Q: How does a nanobody grip a mostly helical site that mixes acidic, basic and oily side chains?

A: It must pair charges while covering nonpolar surface. The target here is an HTH lysR-type domain-containing protein from Pedobacter quisquiliarum. Every structure and binding effect we discuss is calculated, not measured.

Q: The target sequence is: MPPIKSITLNIHQLEHIIALDRFKNLSKAAEYCYVAEATLNTTIKKLEVQLGIVLFTRVQKHVYTTDAGAEIIVEAKKIVEQSEVLVATAKKIKSNLTAQAKVLADQTLV

The starting nanobody, numbered sequentially, is: QVQLVETGGGLVQPGGSLRLSCTASGFTVEDYNMTWYRQAPGKQRELVAVIRADDGTTNYTDSVRGRFTISRDNTKNMVYLQMNSLKPEDTAVYYCNVGLRDSWGQGTQVTVSS

Backbone model:
């Protein structure tokens, strides 16, 4: 079994499993994620293979999150939320740098 | 410190219109996927509409497509749901939400009388 830190995780894969857990329905999760159902299903299956864990089962058309899936999704939510904080922080820093550059440019012209 | 306050619900006749508002604090709505959900009595909360953070692309559940419009006002840090051609089956408590987080407001009641 490869070391856990060697597994490549994609934020979109995490969003997809969180959405499927939220909506319990492949079609609704795909609507939220703005992807085709087939794409969502493939992305989730790929993640399950990478982790070596079955996250979801299906009975007819209803999707059920496994107990192991529920534990993984708790961690996935933390990662996605922190990634959103990172992007928001970067935007704030960029805005401050742009404002500083404008102030310096105005002072140079005066 | 993330807070979402839904307003604009009420009682309307079939075929009527309402505009719901979601006032957000503790984050910038432009930076997140923002969603409207609804929950009818005895049913699970279901997706209604989403506006994506990256390019503002919108999507809707099939039962409301063409009748509802999600939008945002980044200067007021607000998200809206314009609901037209309302039907009795649209009767529910409506919630806005940020991303896929489990942080929910109190919601706003929409009642469409038959």
């Amino acid at each position: 079994m490869p070391p856990i830190k060697s597994i490549t995780l994609n934020i979109h894969q995490l969003e997809h499993i969180i959405a499927l857990d939220r909506f319990k329905n492949l079609s609704k999760a795909a609507e939220y994620c703005y992807v085709a159902e087939a794409t969502l299903n493939t992305t989730i299956k790929k993640l399950e293979v990478q982790l070596g864990i079955v996250l979801f089962t299906r009975v007819q058309k209803h999707v059920y999150t496994t107990d192991a899936g529920a534990e993984i999704i708790v961690e996935a939510k933390k990662i996605v939320e922190q990634s959103e904080v990172l992007v928001a922080t970067a935007k704030k820093i960029k805005s401050n740098l742009t404002a500083q550059a404008k102030v310096l440019a105005d002072q140079t012209l005066v | 410190q993330v807070q979402l306050v839904e307003t604009g619900g009420g009682l309307v006749q079939p075929g009527g219109s309402l505009r719901l508002s979601c006032t957000a604090s503790g984050f910038t709505v432009e930076d997140y996927n923002m969603t409207w959900y609804r929950q009818a009595p005895g049913k699970q909360r279901e997706l209604v509409a989403v506006i994506r953070a990256d390019d503002g692309t919108t999507n809707y559940t099939d039962s409301v497509r063409g009748r509802f419009t999600i939008s945002r006002d980044n200067t007021k840090n607000m998200v809206y749901l314009q609901m037209n051609s309302l039907k009795p089956e649209d009767t529910a408590v409506y919630y806005c939400n940020v991303g896929l987080r489990d942080s929910w407001g109190q919601g706003t009641q929409v009642t469409v009388s038959s």

Each variant mutates the template, the best binder so far. Tell me if p.Tyr32Phe+p.Asp54Gly compromises binding.

A: It doesn't; predicted binding strengthens. The starting nanobody has no reliable docking position, but this variant does. In CDR1, Phe32 rests against target Glu84, while Gly54 in CDR2 makes no lasting contact. Either could be responsible, and both enter the template.

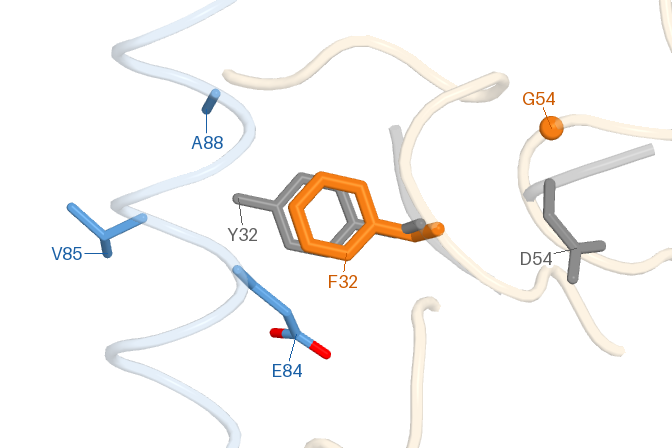
p.Tyr32Phe+p.Asp54Gly near target Glu84, Val85 and Ala88, with old side chains gray, new ones orange and target residues blue. The close-ups each come from a single predicted structure, whose polar contacts are dashed; a bond that most other predictions lack is treated as absent in the text.

Q: Does p.Gly99Ala+p.Leu100Ile make a weaker binder?

A: Yes, much weaker in the prediction, with no dependable placement. In the template's CDR3, Gly99's backbone hydrogen-bonds to target Tyr32, and Leu100 lies against target Ile18, Ala19, Arg22 and Tyr32. Added bulk near the backbone may disturb this fit.

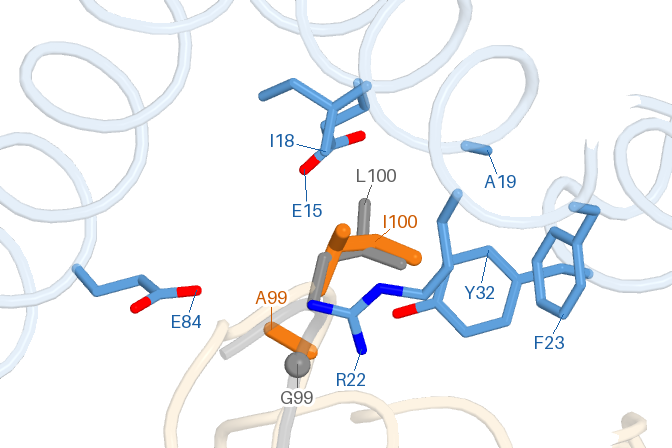
p.Gly99Ala+p.Leu100Ile near target Ile18, Ala19, Arg22 and Tyr32.

Q: I need to at least match the template. Does p.Asp31Glu+p.Gly99Arg clear that bar?

A: No, it is predicted to fall short, and docking becomes uncertain. Binder Asp31 had a salt bridge to target Lys91. Glutamate keeps the charge but changes its reach, while arginine may crowd position 99.

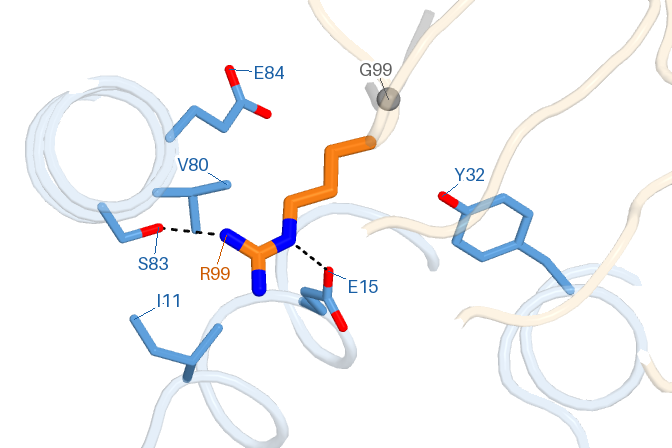
p.Gly99Arg near target Glu15, Tyr32 and Glu84.

Q: Say we engineer in p.Ile51Thr+p.Arg52Leu. Gain, loss or no real change?

A: A large predicted loss, without a credible docking. Both original CDR2 residues make backbone hydrogen bonds to target Tyr34, and Arg52 also leans on it. The replacements might unsettle that stretch of backbone.

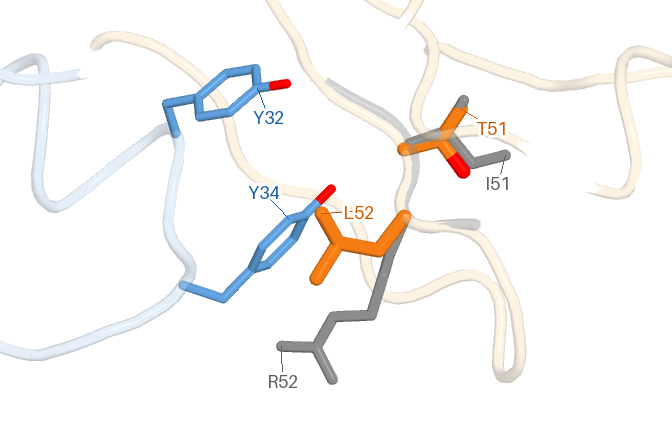
p.Ile51Thr+p.Arg52Leu overlaid on the template's pose, beside target Tyr32 and Tyr34.

Q: Before I order p.Phe32Tyr+p.Thr57Leu+p.Thr58Ile, does it hurt binding?

A: No, it is expected to help, and becomes the template. Binder Tyr32 still meets target Glu84. In CDR2, Leu57 keeps threonine's packing and backbone hydrogen bond with target Tyr34, which position 58 still only grazes. Binder Leu100 additionally reaches target Glu15. Leucine may cover the Tyr34 ring better, though no mutation is isolated.

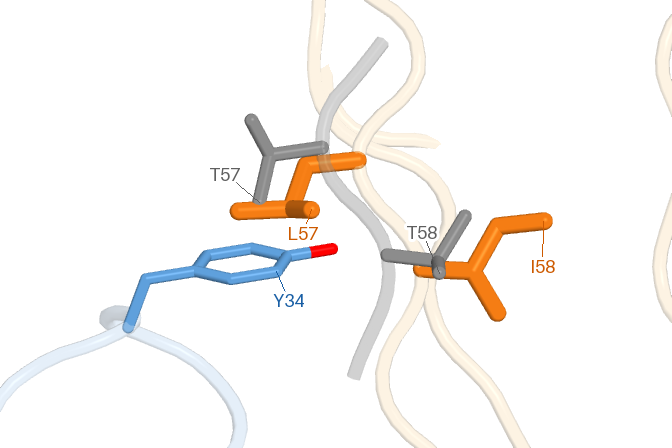
p.Thr57Leu+p.Thr58Ile beside target Tyr34.

Q: Tell me if p.Leu100Val+p.Asp102Tyr compromises binding.

A: Yes, severely in the model, which no longer places it reliably. Valine is shorter than leucine, and tyrosine cannot form the salt bridges that CDR3's Asp102 made with target Arg22 and Lys77. Either could matter.

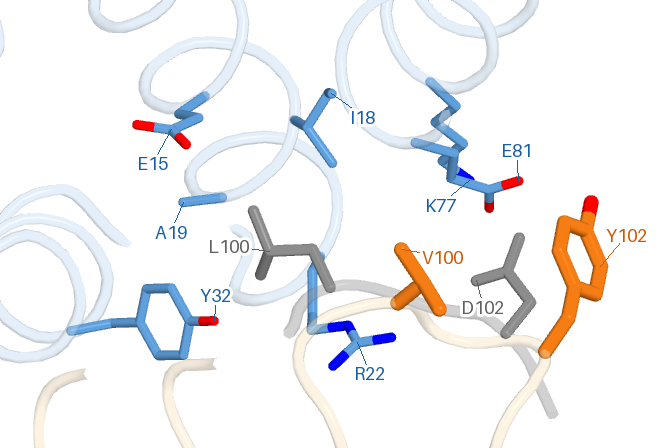
p.Leu100Val+p.Asp102Tyr overlaid on the template's pose, near target Ile18, Arg22 and Lys77.

Q: Does p.Asp31Phe+p.Leu57Thr make a weaker binder?

A: Yes, far weaker as computed, with docking unresolved. Phenylalanine removes the charge facing target Lys91, and threonine offers target Tyr34 less nonpolar surface. An earlier template docked with Thr57, which casts suspicion on Phe31.

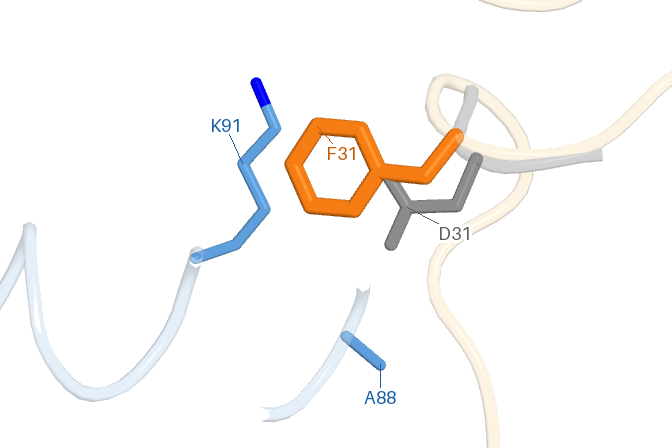
p.Asp31Phe near target Ala88 and Lys91.

Q: Does p.Ile58Leu+p.Leu100Thr meet the template's standard?

A: No, it is predicted to fall far short, with no trustworthy placement. Binder Ile58 hardly touched target Tyr34, so small, polar Thr100 is the likelier problem. Like isoleucine and valine, it branches beside the backbone, which this position may dislike.

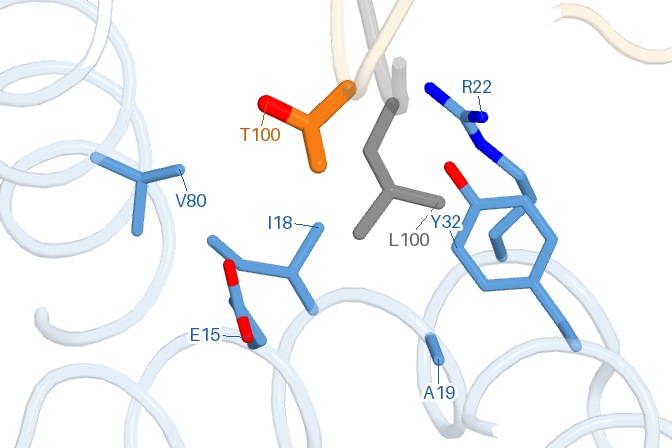
p.Leu100Thr near target Ile18, Ala19, Arg22 and Tyr32.

Q: With p.Ala53Lys+p.Leu100Phe, gain, loss or no real change?

A: A predicted gain, and both carry forward. Where CDR2's Ala53 had no steady partner, lysine forms salt bridges with target Glu15 and Glu84. Phe100 sits against target Glu15, Ile18, Ala19 and Tyr32, keeping leucine's backbone hydrogen bond to Arg22. Binder Asn33 gains a hydrogen bond to target Tyr32, though binder Arg101 loses its bridge to Glu84. Charge pairing and a broader side chain may both contribute.

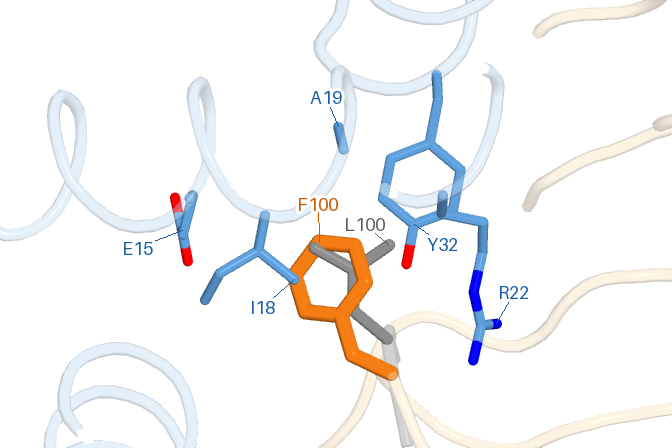
p.Leu100Phe among target Glu15, Ile18, Ala19, Arg22 and Tyr32.

Q: Before ordering p.Thr35Arg+p.Gly99Glu, should I expect it to hurt?

A: Yes, predicted binding suffers badly, and no convincing complex emerges. CDR1's Thr35 and CDR3's Gly99 both only brush target Tyr32; there may be little room there for long, charged replacements.

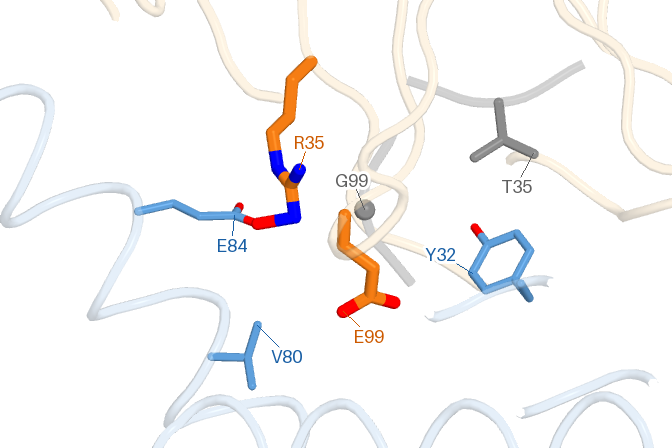
p.Thr35Arg+p.Gly99Glu near target Tyr32, Val80 and Glu84.

Q: Tell me if p.Tyr32Asn+p.Asn59Arg compromises binding.

A: Yes, modelled binding weakens. Binder Asn32 loses the ring's contact with target Glu84. In CDR2, Arg59 still touches target Tyr34 but lacks asparagine's hydrogen bond to the target Glu31 backbone. Both losses plausibly count.

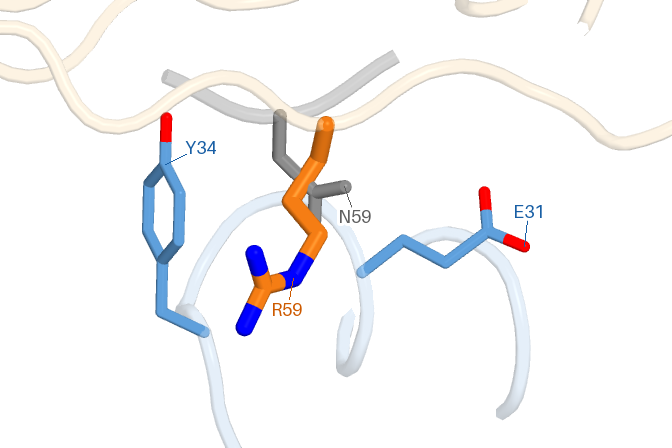
p.Asn59Arg beside target Glu31 and Tyr34.

Q: Does p.Phe100Leu+p.Asp102Gly make a weaker binder?

A: Yes, the prediction is much weaker. Leu100 gives up packing against target Glu15 while gaining Arg22, and Gly102 loses the bridges to target Arg22 and Lys77. Binder Asn33's hydrogen bond and Lys53's bridge to Glu84 also vanish, suggesting a wider shift.

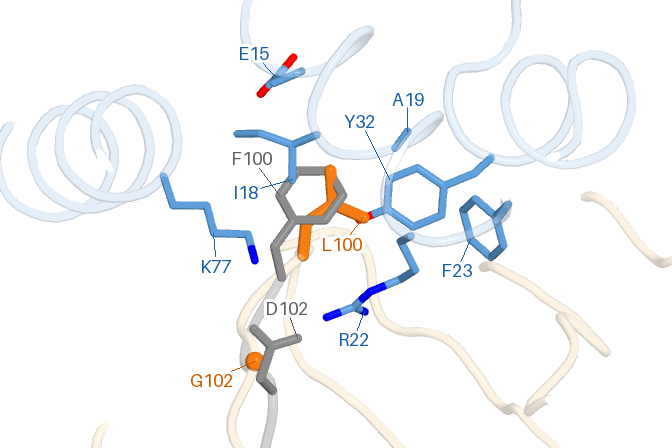
p.Phe100Leu+p.Asp102Gly near target Glu15, Arg22 and Lys77.

Q: Is p.Glu30Asp+p.Gly99Ile at least as good as the template?

A: No, it falls short in the prediction, despite new contacts. CDR1's Asp30 forms a salt bridge with target Lys91, which glutamate only skimmed. Ile99 settles against target Ile18, Ala19, Arg22, Phe23 and Tyr32, apparently displacing binder Phe100 from Glu15 and Ile18 toward Lys77 and Glu81.

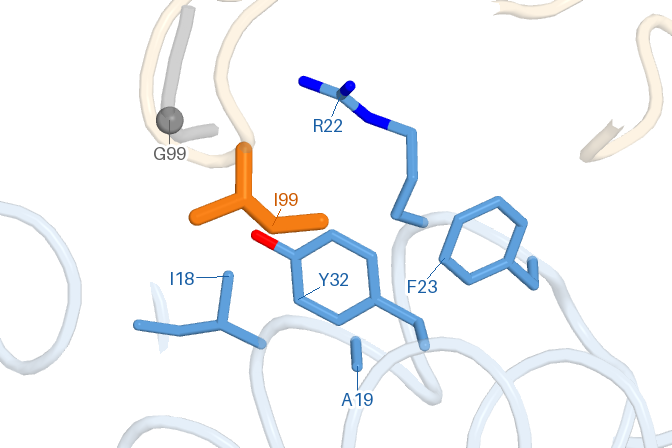
p.Gly99Ile among target Ile18, Ala19, Arg22, Phe23 and Tyr32.

Q: Say we introduce p.Asn33Gly+p.Phe100Leu. Gain, loss or neither?

A: A computed loss. Glycine removes the CDR1 asparagine's hydrogen bond and packing with target Tyr32, and Leu100 again misses target Glu15. Binder Val50 and Arg52 lose backbone bonds to target Tyr34. New contacts elsewhere seem not to compensate.

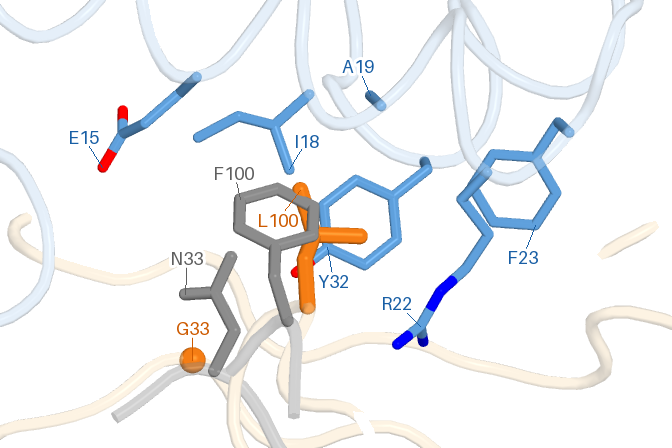
p.Asn33Gly+p.Phe100Leu near target Glu15, Ile18 and Tyr32.

Q: Before I order p.Asp31Thr+p.Phe100Leu, does it hurt binding?

A: Yes, predicted binding drops sharply. Neutral Thr31 loses the salt bridge to target Lys91 and contact with Ala88. Leu100 again comes with loss of binder Asn33's hydrogen bond, so the missing charge may not explain everything.

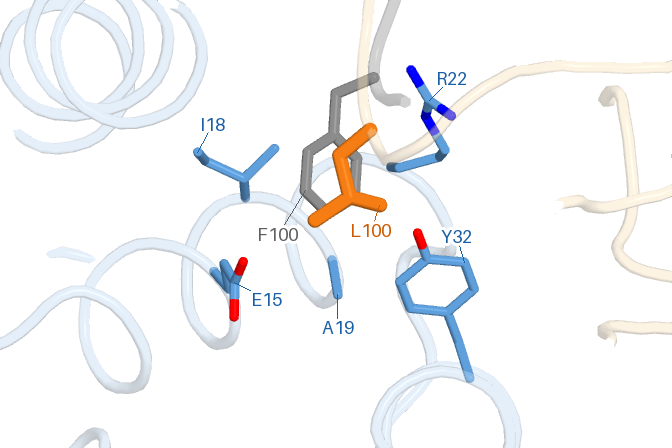
p.Phe100Leu near target Glu15, Ile18, Arg22 and Tyr32.

Q: Tell me if p.Lys53Ser+p.Leu57Thr compromises binding.

A: Yes, heavily, by the prediction. Ser53 loses the bridges to target Glu15 and Glu84, and Thr57 touches target Tyr34 without the backbone hydrogen bond. Binder Arg52 picks up Glu15, apparently not enough to compensate.

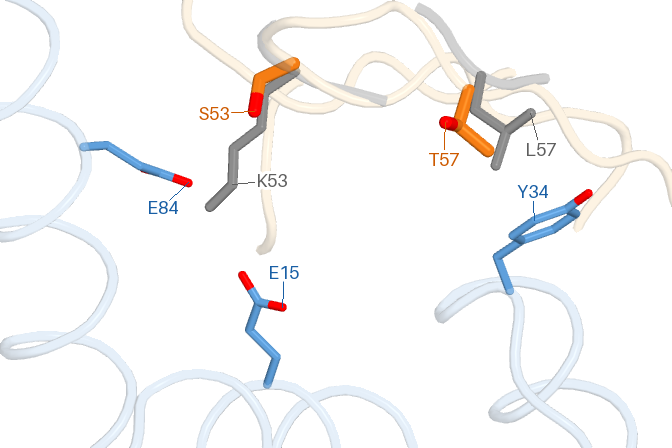
p.Lys53Ser+p.Leu57Thr near target Glu15, Tyr34 and Glu84.

Q: Does p.Asp55Ser+p.Asp102Ser make a weaker binder?

A: No, a stronger one as modelled, and it becomes the template. CDR2 position 55 has no stable contact either way, and Ser102 gives up the bridges to target Arg22 and Lys77, so those appear dispensable. Binder Asn33 and Arg52 now engage target Glu15, while Val50 and Arg52 lose backbone bonds to Tyr34. The contacts don't clearly explain the gain; shedding negative charge may suit the target's glutamates.

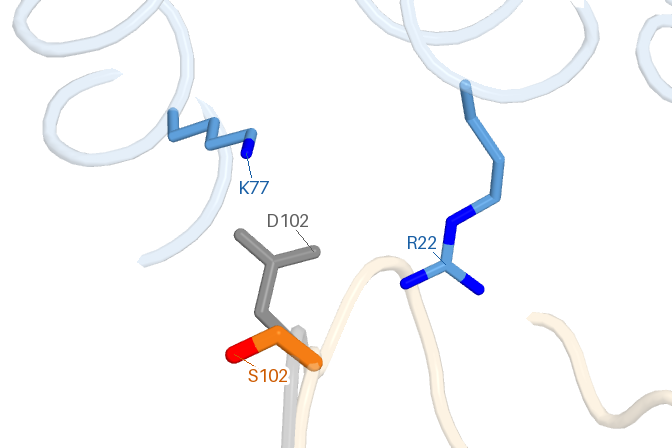
p.Asp102Ser near target Arg22 and Lys77.

Q: Does p.Thr35Ile+p.Asn97Phe hold up against the template?

A: No, it is predicted to fall far below, with no reliable docking. Binder Thr35 rested on target Tyr32, and CDR3's Asn97 just grazed target Arg22. Larger, oilier replacements may crowd the interface or distort the nanobody.

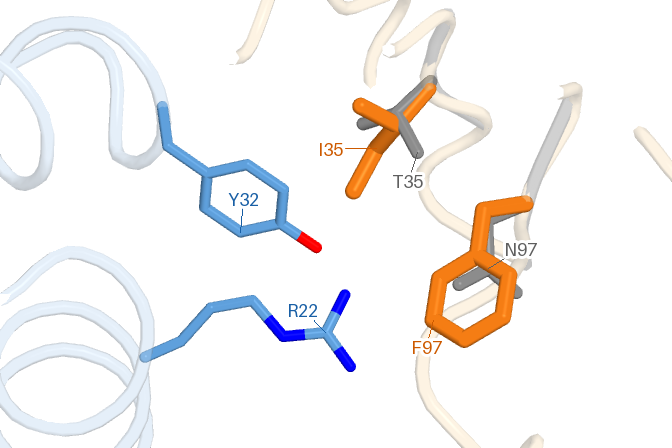
p.Thr35Ile+p.Asn97Phe overlaid on the template's pose, near target Arg22 and Tyr32.

Q: Which design comes out best?

A: The one carrying p.Ala53Lys+p.Asp54Gly+p.Asp55Ser+p.Thr57Leu+p.Thr58Ile+p.Leu100Phe+p.Asp102Ser. Its predicted binding far exceeds the start's, though confidence in the interface is moderate. Its sequence is: QVQLVETGGGLVQPGGSLRLSCTASGFTVEDYNMTWYRQAPGKQRELVAVIRKGSGLINYTDSVRGRFTISRDNTKNMVYLQMNSLKPEDTAVYYCNVGFRSSWGQGTQVTVSS

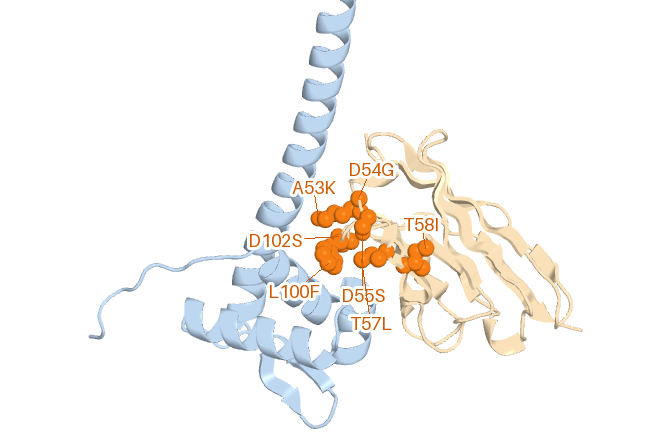
The final complex, target pale blue and binder pale orange, with side chains that differ from the start as orange spheres.

Q: What does this target want from a binder?

A: The predictions favor phenylalanine at binder position 100, against target Ile18, Ala19, Arg22 and Tyr32, with glycine before it. They favor Asp31 opposite target Lys91, and basic Arg52 and Lys53 opposite target Glu15 and Glu84. Around the target's tyrosines, binder Asn33 and Thr35 suit Tyr32, while Leu57 and Asn59 suit Tyr34. Binder position 32 does well with an aromatic ring, and framework Tyr37 and Leu47 cover target Phe23.

Because mutations came in groups, each preference is an inference. Still, the predictions argue against any side chain at 99, smaller or beta-branched residues at 100, bulk at 35 and replacing Asp31.